User: The target is a TPM domain-containing protein from Bdellovibrionota, and the binder is a nanobody.

Target sequence: MRSPKVEGASEEHEPTPILRALRFVAKKSTGEVRVHVSRDRFEKDPMGTALRLFEEFGMTRTTDRNAVLVYLNRATRRFAVIADEGVHRAVGQKYWDGLAANFSEDLRGTHFENAIALLVFSVGTTLAKKFPRD

Starting nanobody: QVQLVESGGGLVQAGGSLRLSCAASGRIVRGFSMGWFRQAPGKEREFVAVVYSSDGSTDYAHSVKGRFTISRDNAKNTVYLQMNSLKPEDTAVYYCAVMGLFSPRSTEPYWGQGTQVTVSS

How does this design sit on the target?

Advisor: Its CDR3 loop runs along a target strand, where binder Gly100 and Phe102 pair backbones with target Ala83 and Val81. Binder Phe32 and Leu101 cover a hydrophobic patch around target Leu51, while CDR2 meets target Glu85 and Arg89. Numbering is sequential along each chain, without an antibody scheme. Every structure and binding outcome here is computed rather than measured.

User: The starting design is our incumbent, the best so far. How does predicted affinity respond to tyrosine in place of its Ser33 and aspartate in place of Tyr110?

Advisor: Predicted affinity falls sharply. Ser33 hydrogen-bonds to target Glu85 and Tyr110 rests against target Met47, but the variant cannot be placed reliably. A ring at 33 may crowd the interface, though neither change is tested alone.

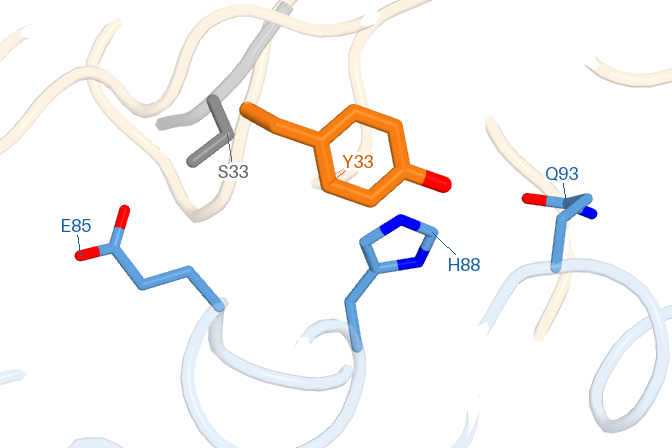
Tyrosine in place of Ser33, overlaid on the earlier pose, with the old side chain gray, the new orange, and target Glu85, His88 and Gln93 blue. Dashes in these pictures mark polar contacts in a single prediction; the discussion ignores those that don't recur across predictions.

User: Would serine in place of Gly100, with phenylalanine in place of Tyr110, be expected to raise or lower binding?

Advisor: Neither; predicted binding is about level, so the incumbent stays. Ser100 trades backbone pairing with target Ala83 for another hydrogen bond and packing there. Phe110 keeps target Met47 and adds Leu51.

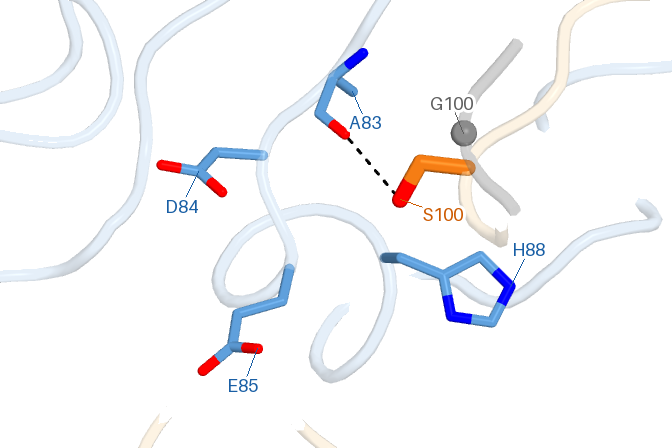
Serine in place of Gly100, near target Ala83, Asp84 and His88.

User: What is the expected outcome of aspartate in place of both Arg105 and Pro109?

Advisor: Predicted binding improves, making this the incumbent. Position 105 goes from grazing target Arg78 to grazing Arg77, and 109, previously free, brushes Arg78. Negative charge may suit this basic patch. Binder Phe32 and Tyr110 gain contacts with target Ile82 and Gly48, while binder Val2 and Ile28 lose target Leu51 and Arg52.

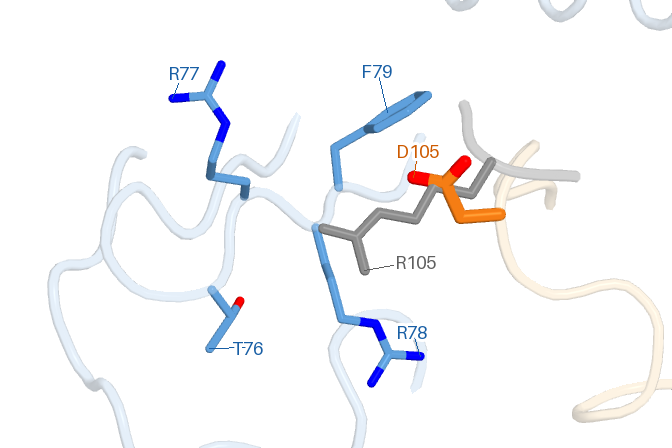
Aspartate in place of Arg105, near target Arg77 and Arg78.

User: Could methionine in place of Phe102 give a tighter hold?

Advisor: No, the modelled hold is looser. Methionine keeps the backbone pairing and the contacts with target Val81, Trp96 and Ala100, even adding Leu99. The contacts don't explain the loss; perhaps a rigid ring fills this pocket better.

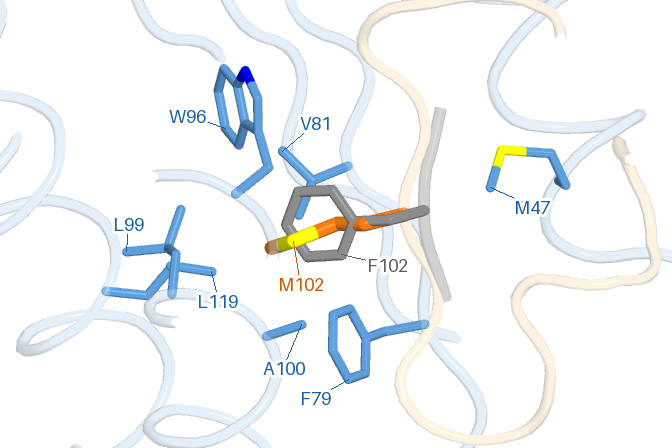
Methionine in place of Phe102, among target Val81, Trp96, Leu99 and Ala100.

User: Describe the effect on predicted affinity of tyrosine in place of Pro104.

Advisor: Predicted affinity falls. Both residues lie against target Phe79 and Ser104, and tyrosine also reaches Leu107. No lost contact accounts for this, though the large ring may fit awkwardly.

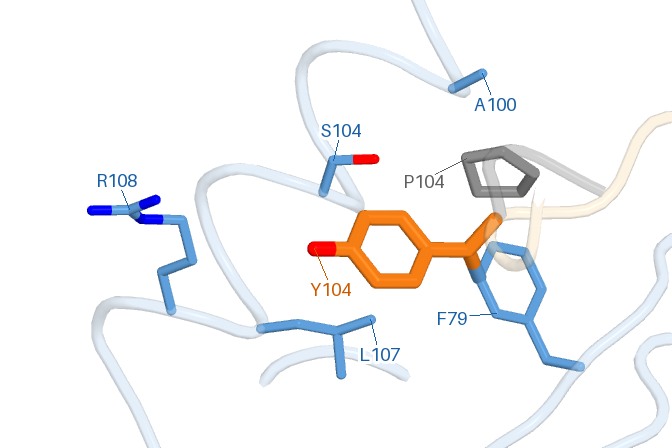
Tyrosine in place of Pro104, near target Phe79, Ser104 and Leu107.

User: Would arginine in place of Gly31, with aspartate in place of Pro104, raise or lower binding?

Advisor: Lower it greatly, the predictions say. Arg31 keeps the backbone bond to target Arg65 and adds a salt bridge to Glu55; Asp104 stays on target Phe79 and bridges to Arg78. But the pose shifts, and binder Ser103 and Tyr110 lose their hydrogen bonds to the target, which may outweigh the new charge pairs.

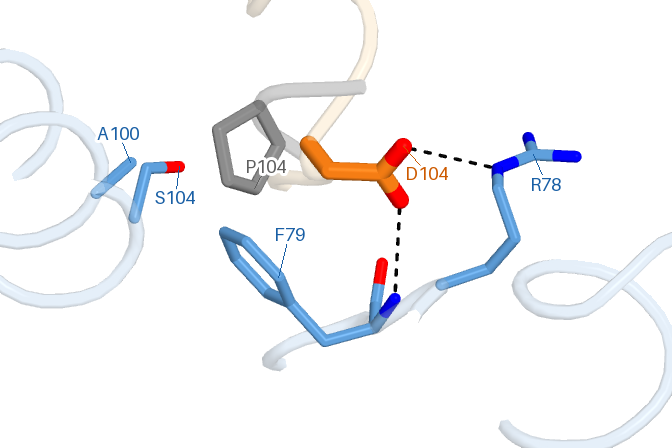
Aspartate in place of Pro104, near target Arg78 and Phe79.

User: Report the expected outcome of alanine in place of Ser33 and arginine in place of Asp105.

Advisor: Binding is predicted to improve, and both changes carry forward. Ala33 bonds to target Glu85 through its backbone instead of a hydroxyl, and binder Ser53 loses its side-chain bond there. The restored Arg105 has no lasting contact, where aspartate grazed target Arg77. These contacts leave the gain unexplained.

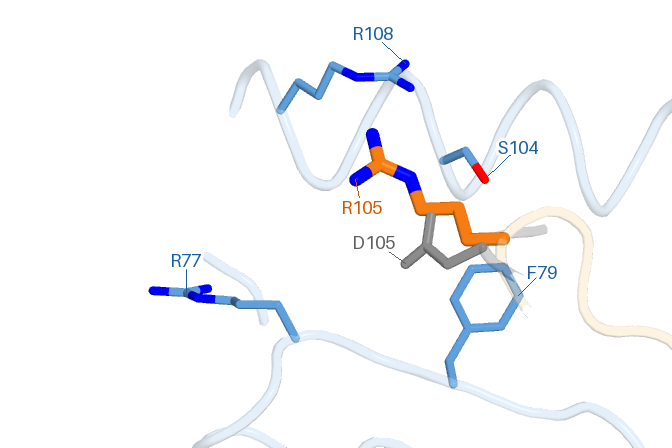
Arginine in place of Asp105, with target Arg77, Phe79 and Arg108.

User: Could isoleucine in place of Gly31, with serine in place of Gly100, tighten the hold?

Advisor: No, the predicted hold is far looser, with no dependable pose. The glycines make backbone bonds to target Arg65 and Ala83. Ser100 is tolerated in round two, so suspicion falls on the branched isoleucine, though the background differs.

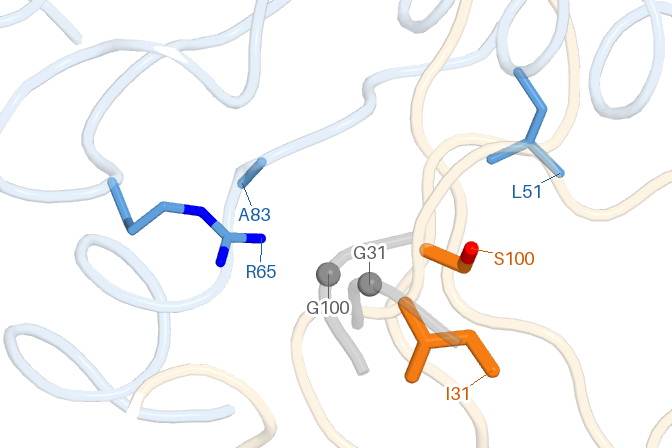
Isoleucine in place of Gly31 and serine in place of Gly100, overlaid on the earlier pose beside target Leu51, Arg65 and Ala83.

User: On the present incumbent, what happens with arginine in place of Gly31 and aspartate in place of Pro104?

Advisor: Predicted affinity rises, and both are kept. Arg31 retains the bond to target Arg65 and now lies against Thr60, hydrogen-bonding to it. Asp104 keeps proline's contact with target Phe79, bonds to its backbone, and joins binder Asp109 in salt bridges to target Arg78. Only Ala33 and Arg105 distinguish this design from round six, so one or both apparently let the pair fit.

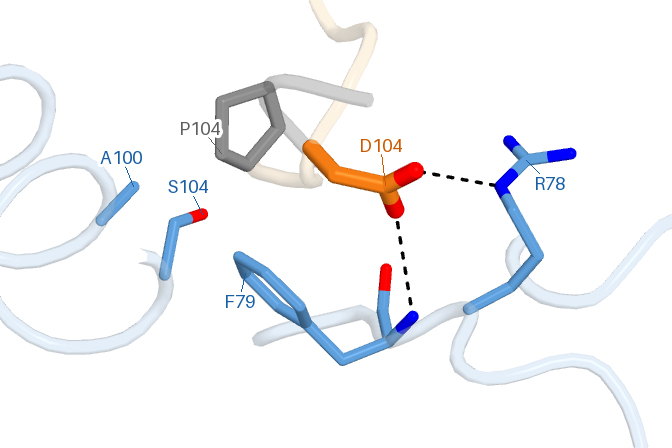
Aspartate in place of Pro104, beside target Arg78, Phe79 and Ser104.

User: Would aspartate in place of Phe102 be expected to raise or lower binding?

Advisor: Lower it, by a wide predicted margin, and no reliable pose emerges. The ring sits against target Val81 and Trp96, where burying a charge is probably costly.

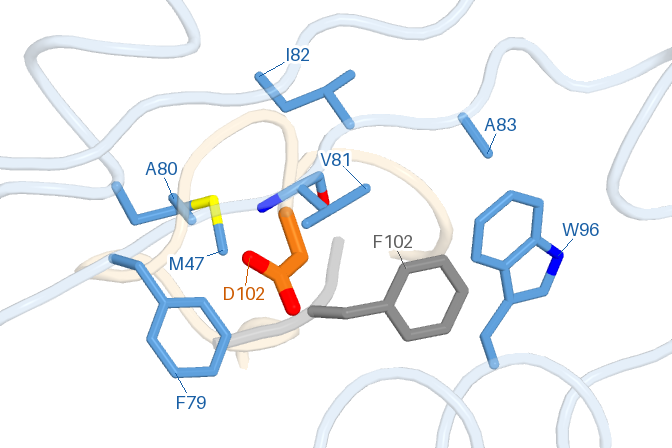
Aspartate in place of Phe102, overlaid on the earlier pose near target Val81 and Trp96.

User: What outcome is expected from lysine in place of Arg31?

Advisor: Predicted binding is comparable, so arginine stays. Lysine keeps the backbone bond to target Arg65 but lets go of Thr60, suggesting that the Thr60 contacts add little.

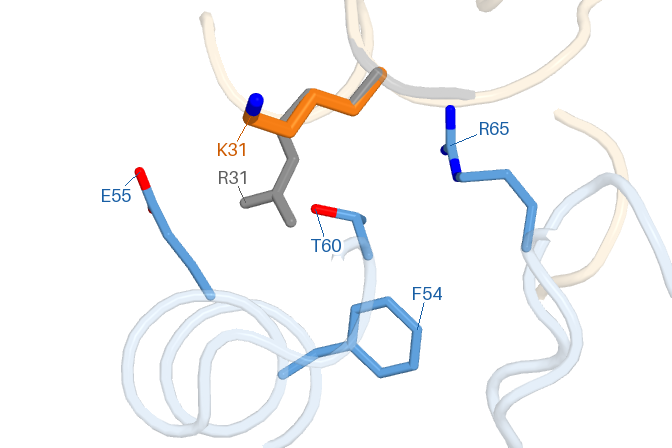
Lysine in place of Arg31, near target Glu55, Thr60 and Arg65.

User: Could glycine in place of Tyr110 give a tighter hold?

Advisor: Yes, the modelled hold is tighter, giving a new incumbent. Glycine abandons the ring's contact with target Met47, and binder Asp109 settles there, giving up its bridge to target Arg78. Binder Val2 regains target Leu51, while binder Phe37 leaves target Gln93. Removing the ring may let its neighbours seat better.

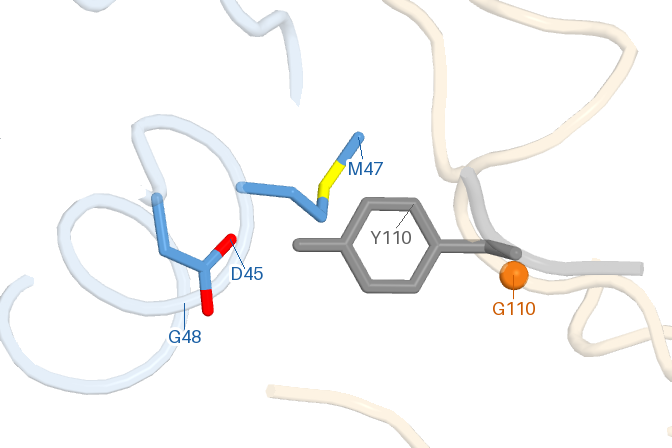
Glycine in place of Tyr110, near target Asp45, Met47 and Gly48.

User: Describe the effect of arginine in place of Phe32 and methionine in place of Asp109.

Advisor: Predicted affinity falls. Arg32 bonds to the backbone of target Ala83 but forfeits the ring's packing against Leu51, Phe54 and Ile82. Met109 keeps target Met47 and removes a like charge near Asp45. Uncovering the hydrophobic patch seems the likelier cause, though the changes come together.

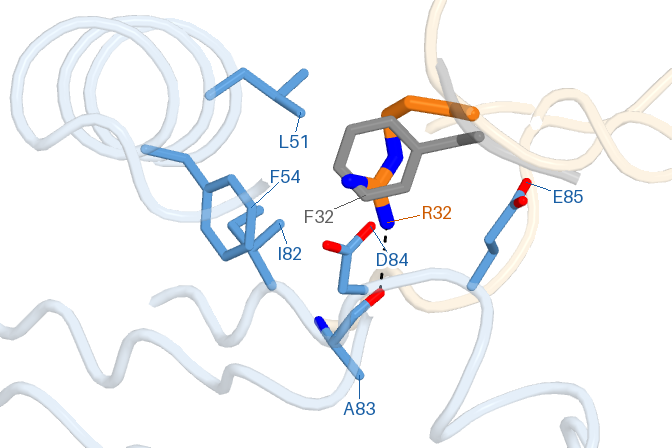
Arginine in place of Phe32, among target Leu51, Phe54, Ile82 and Ala83.

User: Would tyrosine in place of Gly100, with asparagine in place of Asp109, raise or lower binding?

Advisor: It is predicted to lower it greatly. Tyr100 keeps the pairing with target Ala83 and adds His88, Gly92, Gln93 and Trp96, while Asn109 slips to the edge of target Met47. The added contacts don't explain the drop; strain from the ring or the lost charge might.

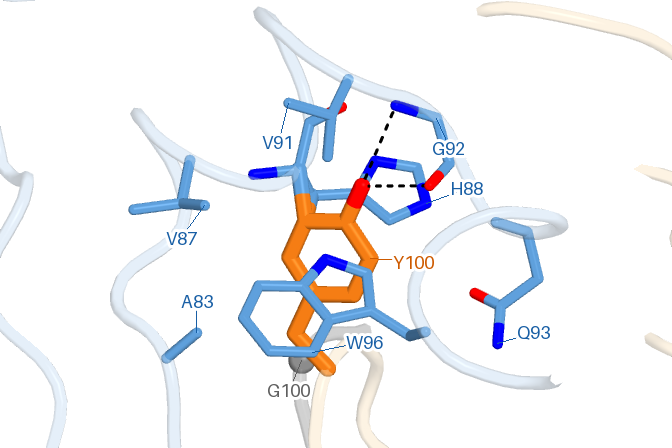
Tyrosine in place of Gly100, among target Ala83, His88, Gln93 and Trp96.

User: Report the expected outcome of glycine in place of Ala33 and asparagine in place of Asp55.

Advisor: Predicted binding is comparable, and the incumbent stands. Gly33 keeps the backbone bond to target Glu85. Target Arg89 loses its salt bridge to position 55 and its bond to binder Ser57. New links from binder Tyr52 and Asp109 to target His88 and Arg78 may compensate.

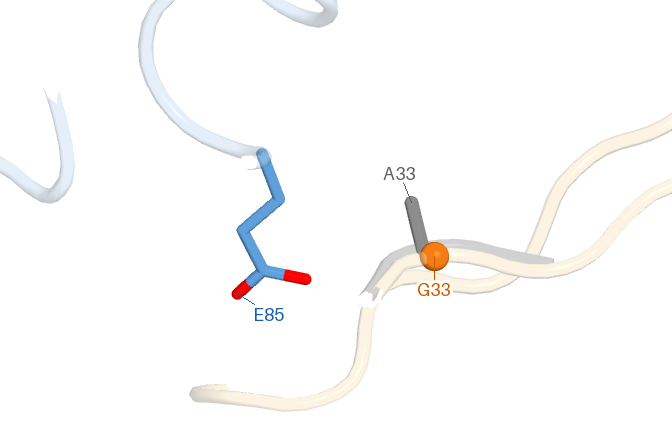
Glycine in place of Ala33, beside target Glu85.

User: Could aspartate in place of Tyr52, with isoleucine in place of Ser54, tighten the hold?

Advisor: No, the computed hold is much looser. Tyr52 spans target Glu85, His88 and Arg89; aspartate bridges to Arg89 but puts negative charge beside Glu85. Ile54 reaches target Arg65 yet loses serine's side-chain bond to Glu85. Together they plausibly leave that glutamate in poorer surroundings.

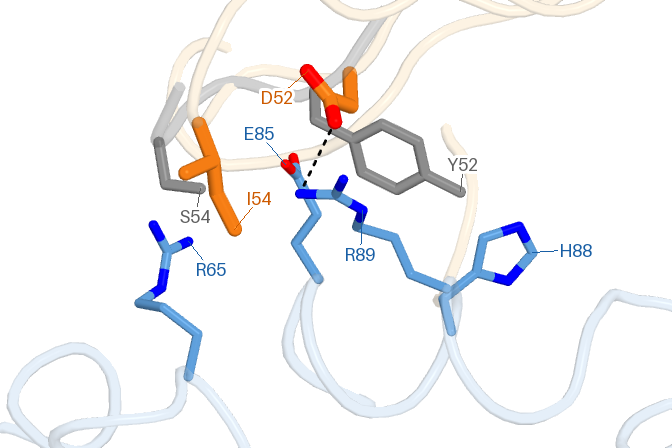
Aspartate in place of Tyr52 and isoleucine in place of Ser54, near target Arg65, Glu85 and Arg89.

User: Which design is best overall?

Advisor: The one from round twelve, predicted to bind far better than the start, with a confidently modelled interface. It carries Arg31, Ala33, Asp104, Asp109 and Gly110.

Final sequence: QVQLVESGGGLVQAGGSLRLSCAASGRIVRRFAMGWFRQAPGKEREFVAVVYSSDGSTDYAHSVKGRFTISRDNAKNTVYLQMNSLKPEDTAVYYCAVMGLFSDRSTEDGWGQGTQVTVSS

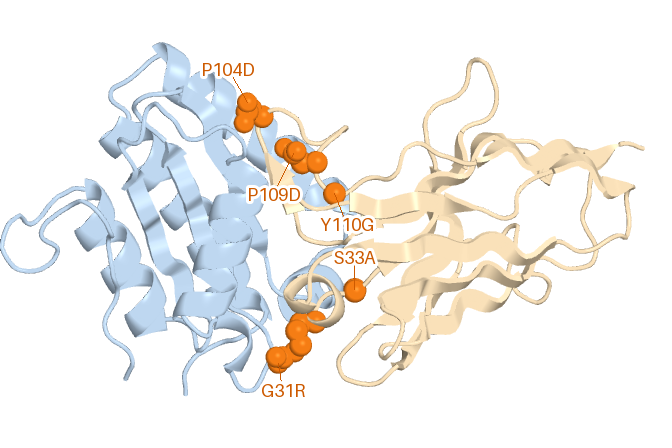
The final complex, target pale blue and binder pale orange, with side chains that differ from the start as orange spheres.

User: What does this target want from a binder?

Advisor: The predictions favor a CDR3 that pairs backbones with target Val81 and Ala83, with a small residue at binder position 100 and phenylalanine at 102 against target Trp96. Binder Phe32 and the unvaried Leu101 supply hydrophobic cover for target Leu51 and Ile82.

Around target Glu85, they favor alanine or glycine at binder 33, with Tyr52 and Ser54 retained. Aspartate at binder 104, facing target Arg78, does well with arginine or lysine at 31, but only in the designs carrying Ala33 and Arg105. Near target Met47, the preferred binder pair is Asp109 and Gly110.

Designs fare worse with charge at binder 32 or 102, tyrosine at 33, 100 or 104, isoleucine at 31, or an acid beside target Glu85, although most of these appear only in paired changes. Extra contacts alone are a poor guide to predicted affinity.